Designing a minibinder against HPr kinase

This site on HPr kinase from Sphingomonadales poses a mixed chemical problem. Oily side chains lie among charged ones, alongside strands whose backbone can form hydrogen bonds. A binder has to displace water from this surface while compensating the polar groups it covers.

The target sequence, which may be one domain of the protein: MADCKNSPYQGGTMQQEGPAMDRMKRYRLDRRDSCRVCPLDDLVLLYHPRSGQTHMVISPVPEMLERMVDGAPVTASDLHDRLARDYDLGPRDVALAQVAAQLEALEALGLVCAA

The starting minibinder, 94 residues long: QIFLKFSKKFRKKFIEILEKIFDLIKDDDHLKSYVKSFFKYFSANPNASIMSFNLGGGLKYDDDFDFFLKELLKLEDDDDVKFIARIFYWLFLQ

Predicted structure:
């Protein structure tokens, strides 16, 4: 829990001039708002009861969500590094941008929360 | 290699099958509304790893929906139609 008066953001802080990617943004799964999951051949179905929406997802989405199941907040960089332990993701800058883009898409759908 | 995307060919085939299913729906405005709601949300991002659609919001099992699923399953020689029918059946059970 961060105090605004004692922000760790002081000194050496990068300016946030655009929303393209926020290295410090953290995401988590809300266990109280979980999806029903059905692996189906080469893809996974996620039924989200709160929104009534269904999502067909393929890699890297199932692998990302699997590494967020403890509900702890993670940055895109944290999640990228977790994936890199098990998969060859290619050049870091490209892979990190793709992980961040998937997290933004999942947040827009209500499947992950900003922490 | 892990960064997969749904192909345009797959998206097109999925839409074509849903349109065939829509053509099987007679002049039942409630069934048309369910199918139109499904199409409305279908193509969210053509190069993404996610295809989202709305099948579960307010959907209830009734004789018209059961008829819809049974007619869909009669399209026996098309593996893509059978795959889509499995999706609908699973969603109904949720």

All structures and binding effects here are computed predictions, and none has been tested experimentally. Each round mutates the running best binder, and mutations carry forward only when they improve on it.

Q: Round 1 changes isoleucine 2 to threonine and tryptophan 90 to phenylalanine. Ile2, in a loop, touches target Pro60, Glu63 and Tyr87, while Trp90, in helix 4, covers target Arg36, Val37, Cys38, Leu45 and Tyr47. How does predicted affinity compare?

A: It is predicted to be far lower. No reliable bound arrangement emerges, and this round cannot separate the two mutations.

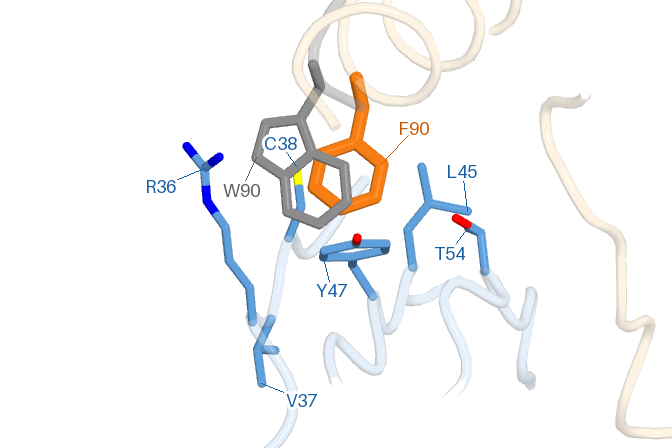
Tryptophan 90 to phenylalanine near target Arg36, Cys38 and Tyr47, with the old side chain gray, the new one orange and target residues blue. The close-ups each come from a single predicted structure, whose polar contacts are dashed; a bond that most other predictions lack is treated as absent in the text.

Q: Round 2 tries isoleucine 2 to threonine alone, beside target Pro60, Glu63 and Tyr87. Which is predicted to bind more strongly, variant or running best?

A: The running best, by far. The variant cannot be placed with confidence. Threonine is smaller and more polar, so it probably covers the proline and tyrosine rings poorly.

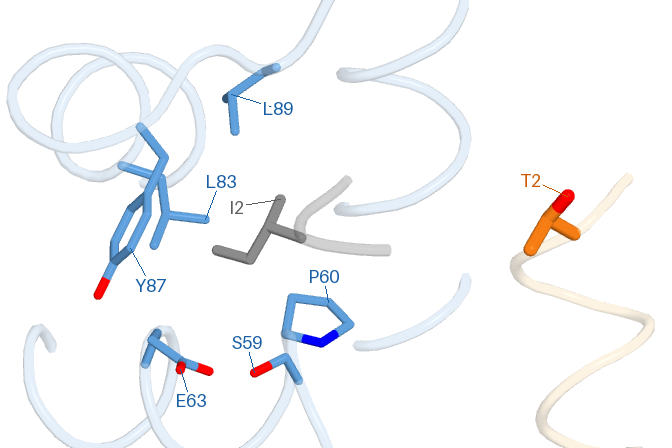
Isoleucine 2 to threonine, overlaid on the earlier pose, near target Pro60, Glu63 and Tyr87.

Q: Round 3 changes phenylalanine 3 to tyrosine. This loop residue nestles among target Pro60, Leu89, Ala95, Gln98 and Val99. Is predicted binding up, down or flat?

A: Sharply down, with no dependable pose. The added hydroxyl may be hard to fit or bury in this mostly nonpolar pocket.

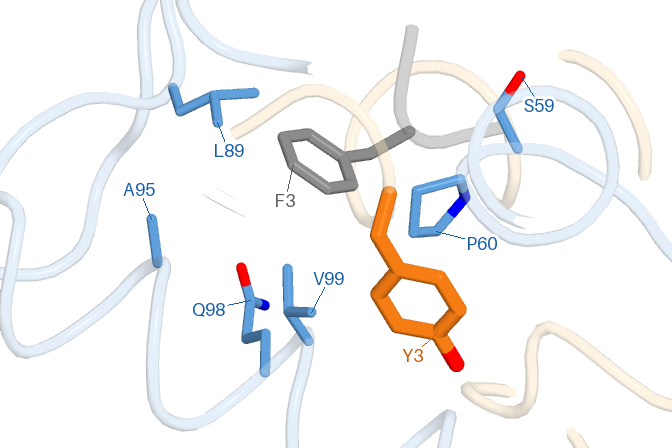
Phenylalanine 3 to tyrosine among target Pro60, Leu89, Ala95 and Gln98.

Q: Round 4 changes phenylalanine 6 to methionine and phenylalanine 53 to valine. Phe6, in a loop, touches target Leu43 and Met56 through Ile58. Phe53, in the strand, pairs backbones with target Thr54 and rests against it and Met56. What happens to modeled affinity?

A: It falls steeply, and the binder's placement becomes uncertain. Losing both rings may leave target Met56 poorly covered, though either mutation could be responsible.

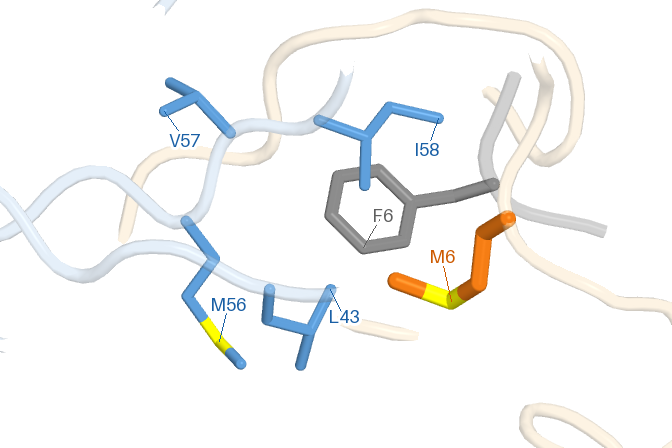
Phenylalanine 6 to methionine near target Leu43, Met56 and Ile58.

Q: Round 5 changes phenylalanine 83 to leucine and tryptophan 90 to phenylalanine, both in helix 4. Phe83 touches target Leu40, Asp41 and Leu43, and Trp90 covers the patch around target Cys38. Which design does the prediction favor?

A: Neither; they look equivalent. Leu83 keeps target Leu40 and Leu43, and Phe90 keeps target Cys38, Leu45 and Tyr47. The remaining hydrophobic contact seems sufficient here.

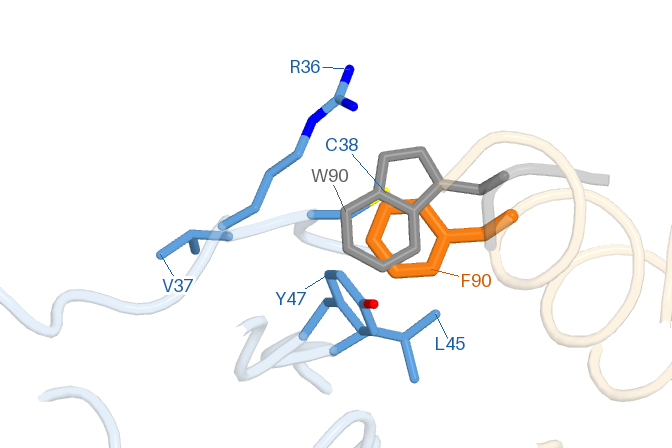
Tryptophan 90 to phenylalanine near target Cys38, Leu45 and Tyr47.

Q: Round 6 changes leucine 91 to alanine, where helix 4 meets target Tyr47 and Thr54. Does predicted binding rise, fall or hold?

A: It rises, and Ala91 joins the running best. Alanine retains target Thr54, while binder Trp90 gains target Leu46. Trimming the side chain may let its bulky neighbor settle more snugly.

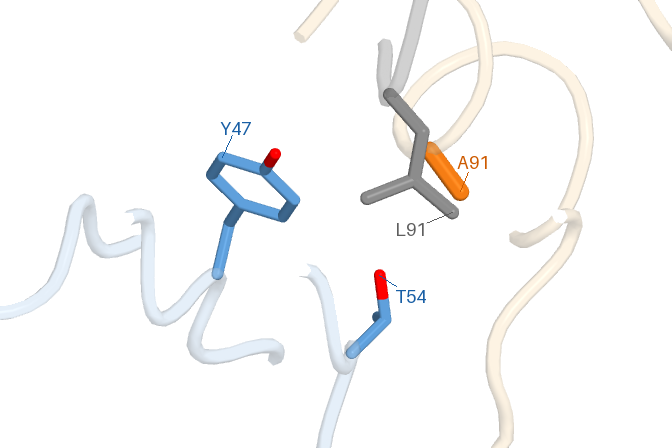
Leucine 91 to alanine beside target Tyr47 and Thr54.

Q: Round 7 changes arginine 86 to asparagine and isoleucine 87 to methionine in helix 4. Arg86 touches target Leu40 and forms a salt bridge with Asp41, while Ile87 meets target Leu45 and Met56. How does expected affinity compare?

A: It is much lower. Asn86 makes no lasting contact, and Met87 keeps only target Leu45. Both the lost charge pair and the reduced packing could contribute.

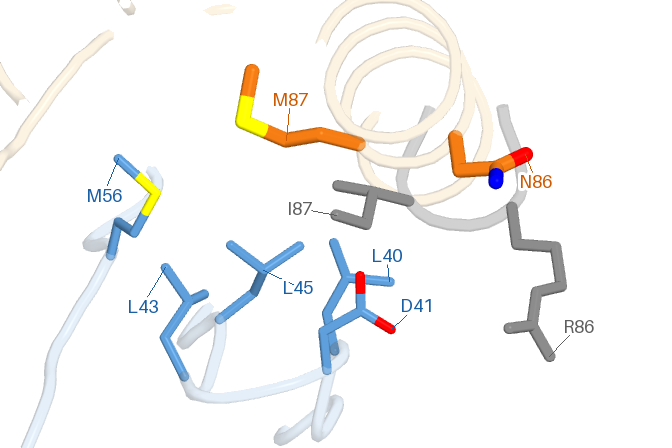
Arginine 86 to asparagine and isoleucine 87 to methionine near target Leu40, Asp41, Leu45 and Met56.

Q: Round 8 repeats isoleucine 2 to threonine, now with Ala91 present. Ile2 still touches target Pro60, Glu63 and Tyr87. Which design is modeled as stronger?

A: The running best, by a wide margin. Thr2 only grazes target Asp88, and binder Ser49 loses its hydrogen bond to target Gln102. Binder Leu4 and Phe6 also lose some packing, suggesting that isoleucine anchors the loop.

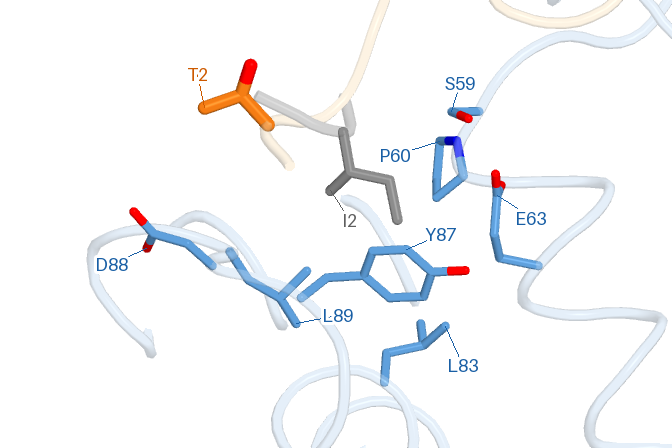
Isoleucine 2 to threonine near target Pro60, Tyr87 and Asp88.

Q: Round 9 changes isoleucine 50 to glutamine and serine 52 to proline in the strand. Ile50 lies against target Val57, Val61, Leu106 and Leu109, and Ser52 hydrogen-bonds to target His55. Up, down or flat for predicted binding?

A: Far down, without a trustworthy pose. Glutamine brings an amide to an oily pocket, and proline tends to disrupt strands. Either could explain the drop.

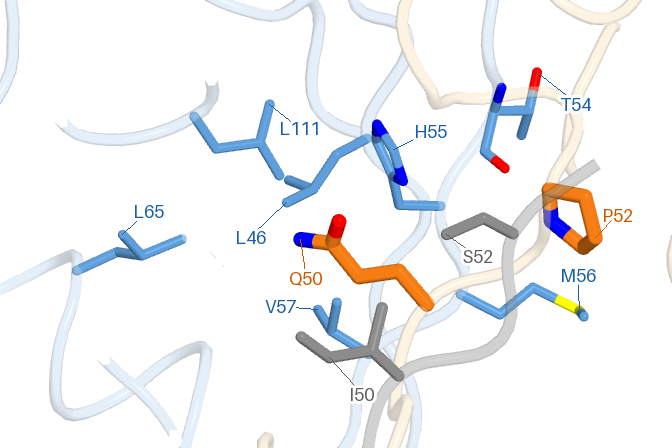
Isoleucine 50 to glutamine and serine 52 to proline, overlaid on the earlier pose, near target His55 and Val57.

Q: Round 10 changes glutamine 94 to glycine. This terminal residue leans on target Tyr47, and its backbone hydrogen-bonds to target Arg36. How does computed affinity respond?

A: It drops a long way. The hydrogen bond survives, but the Tyr47 contact goes, and binder Trp90 loses target Leu46. Flexible glycine may loosen the end of the helix.

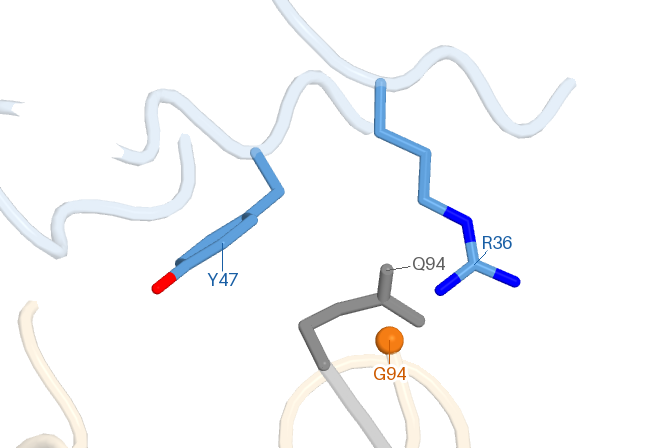
Glutamine 94 to glycine beside target Arg36 and Tyr47.

Q: Round 11 changes phenylalanine 3 to leucine and phenylalanine 6 to methionine. Phe3 fills the pocket by target Leu89, and Phe6 covers target Met56 through Ile58. Which design should bind better in the model?

A: The running best, by a lot. The binder shifts: Leu3 now touches target Pro60, Glu63 and Tyr87, which binder Ile2 loses, and Met6 merely brushes target Asp42. The rings may keep this loop in register.

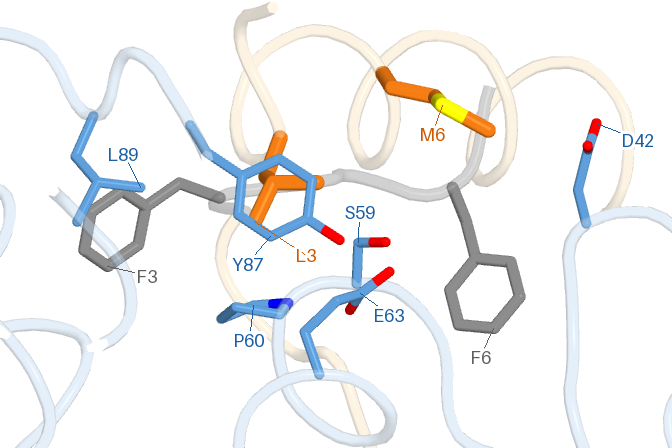
Phenylalanine 3 to leucine and phenylalanine 6 to methionine near target Asp42, Pro60 and Tyr87, with the old binder overlaid on the new pose.

Q: Round 12 changes isoleucine 2 to lysine and tryptophan 90 to tyrosine. Ile2 sits by target Pro60 and Glu63, and Trp90 by target Cys38 and Leu45. Which way does predicted binding move?

A: Steeply down, with no clear binding geometry. Lysine could in principle pair with Glu63, but both mutations put polar groups where nonpolar packing probably matters more.

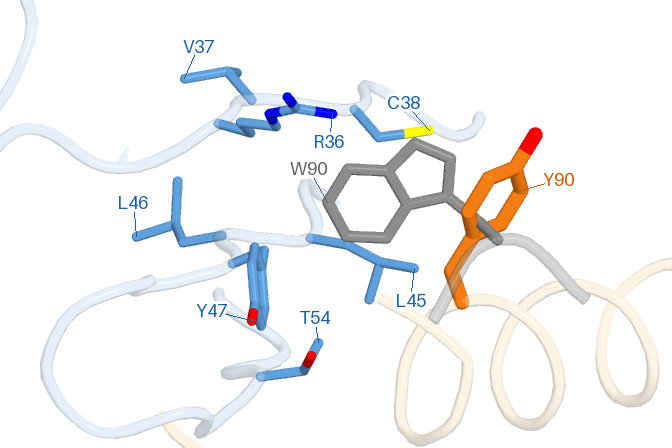
Tryptophan 90 to tyrosine near target Cys38, Leu45 and Tyr47.

Q: Round 13 changes serine 49 to glutamine and methionine 51 to valine. Ser49, just before the strand, hydrogen-bonds to target Gln102 and the Ile58 backbone. Met51 touches target Met56 and pairs with its backbone. How does predicted affinity compare?

A: It is higher, and both mutations enter the running best. The hydrogen bonds persist, and Gln49 adds packing against target Ile58, Pro60 and Gln102, although some contacts elsewhere disappear. Glutamine's reach and valine's preference for strands are both plausible causes.

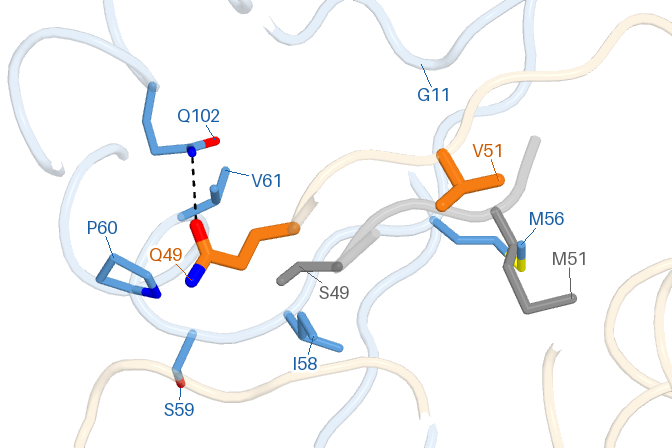
Serine 49 to glutamine and methionine 51 to valine near target Met56, Ile58, Pro60 and Gln102.

Q: Round 14 changes leucine 4 to glutamine and asparagine 45 to serine, both in loops. Leu4 touches target Asp42, Ile58 and Ser59 and pairs backbones with Ser59, while Asn45 has no consistent partner. Which design is predicted to hold tighter?

A: The running best. Gln4 keeps the backbone bond but loses target Asp42, and Ser45 stays unengaged. Glutamine may suit target Ile58 less well, though an indirect effect of Ser45 is possible.

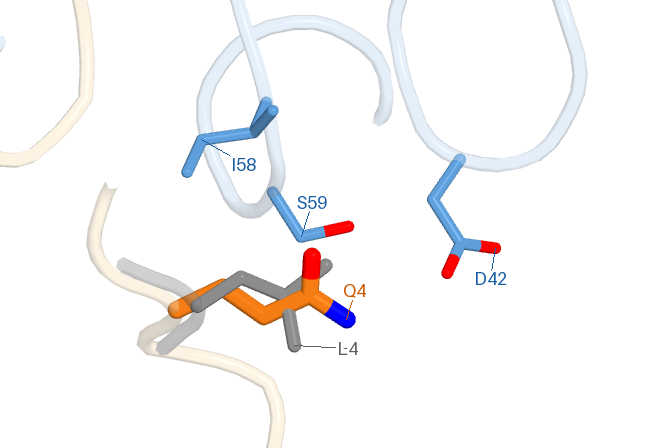
Leucine 4 to glutamine beside target Asp42, Ile58 and Ser59.

Q: Round 15 changes leucine 4 to tyrosine and tryptophan 90 to phenylalanine. Leu4 lies along target Ile58 and Ser59, and Trp90 reaches from target Arg36 across to Tyr47. Is modeled binding up, down or flat?

A: Far down. Tyr4 loses the backbone bond to target Ser59, Phe90 no longer reaches target Arg36, and binder Gln94 loses its bond to that arginine. Loosening both ends of the binder may be too costly.

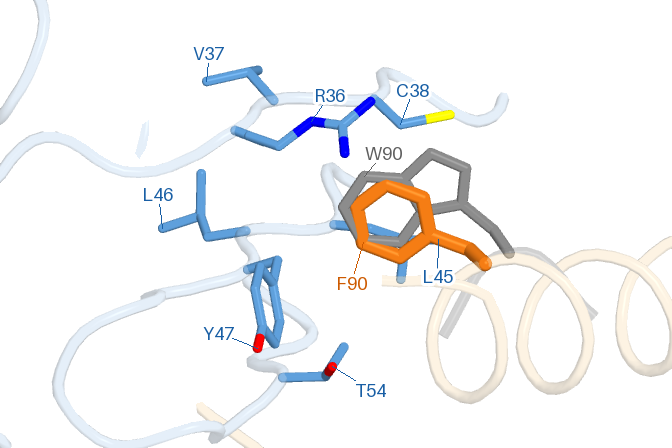
Tryptophan 90 to phenylalanine near target Arg36, Tyr47 and Thr54.

Q: Round 16 pairs leucine 4 to tyrosine with phenylalanine 83 to glutamine. Leu4 adjoins target Ile58 and Ser59, and Phe83 touches target Leu40, Asp41 and Leu43. How does expected affinity compare?

A: It is roughly unchanged, so the running best stays. Tyr4 keeps the bond to target Ser59 this time, and Gln83 touches only target Leu43. Position 83 seems forgiving, while tyrosine's effect may depend on the accompanying mutation.

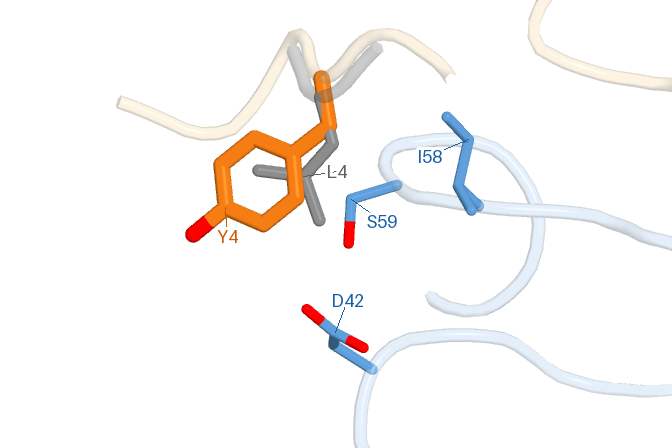
Leucine 4 to tyrosine beside target Asp42, Ile58 and Ser59.

Q: Round 17 changes phenylalanine 3 to valine and tryptophan 90 to phenylalanine. Phe3 contacts target Pro60, Leu89, Ala95 and Gln98, and Trp90 covers the target's Cys38 patch. Which design is computed to be stronger?

A: The running best, by far. The variant finds no convincing pose. Valine is probably too short for the pocket, although Phe90 may share the blame.

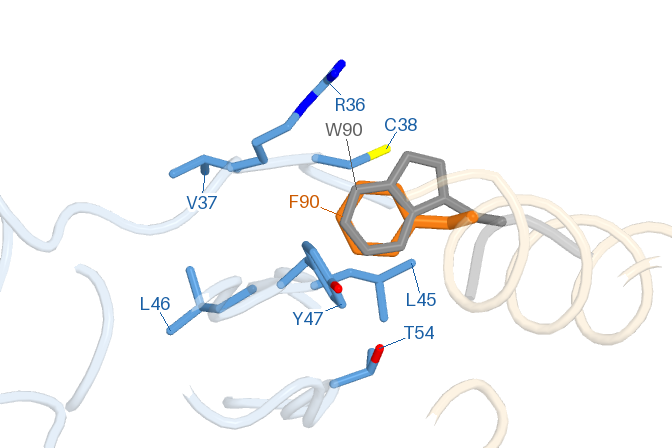
Tryptophan 90 to phenylalanine near target Cys38, Leu46 and Tyr47.

Q: Round 18 changes phenylalanine 6 to aspartate and phenylalanine 10 to tyrosine. Phe6 touches target Leu43, Met56 and Ile58, and Phe10, in helix 1, meets that same methionine. Does predicted binding rise, fall or hold?

A: It falls heavily. Tyr10 hydrogen-bonds to target Asp42, but Asp6 disengages and binder Leu4 loses its backbone bond to target Ser59. A charge on this oily patch probably dislodges the loop.

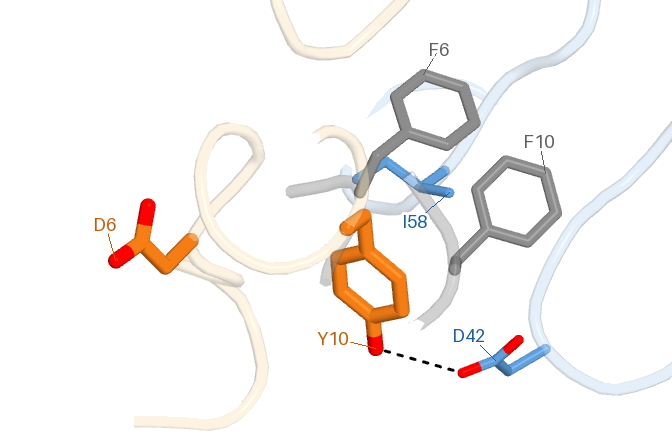
Phenylalanine 6 to aspartate and phenylalanine 10 to tyrosine near target Asp42 and Ile58, with the old binder overlaid on the new pose.

The overall best design carries serine 49 to glutamine, methionine 51 to valine and leucine 91 to alanine. It has a confidently modeled interface and is predicted to bind far better than the start.

Its sequence: QIFLKFSKKFRKKFIEILEKIFDLIKDDDHLKSYVKSFFKYFSANPNAQIVSFNLGGGLKYDDDFDFFLKELLKLEDDDDVKFIARIFYWAFLQ

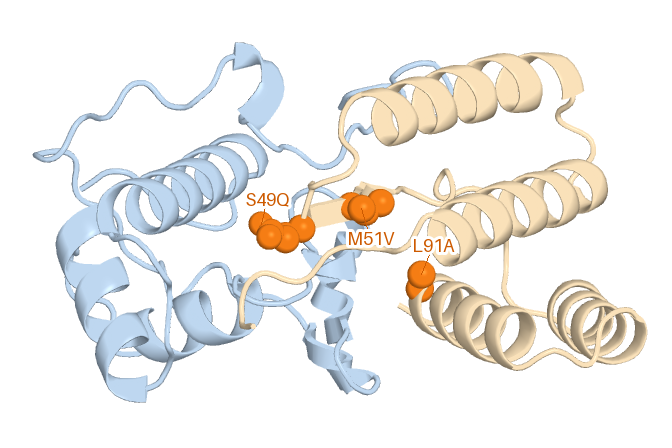
The final complex, with the target pale blue, the binder pale orange and the mutated side chains Gln49, Val51 and Ala91 as orange spheres.

The predictions favor a binder that grips this target with a loop, a strand and a helix. The loop wants hydrophobic side chains: Ile2 against target Pro60 and Tyr87, Phe3 in the pocket by target Leu89, and Phe6 over target Met56 and Ile58, with Leu4 bonding to the target's Ser59 backbone. The strand and the residue before it pair with target Thr54, Met56 and Ile58, and do best with Gln49 and Val51 together, flanking a nonpolar Ile50.

Around helix 4, the predictions favor a large aromatic at 90, a small neighbor at 91 and a terminal glutamine against target Tyr47. Arg86 and Ile87 are best kept, while position 83 appears more tolerant. The changes to avoid are polar or smaller replacements at binder positions 2, 3 and 6, glycine at the terminus, and glutamine at 50 combined with proline at 52.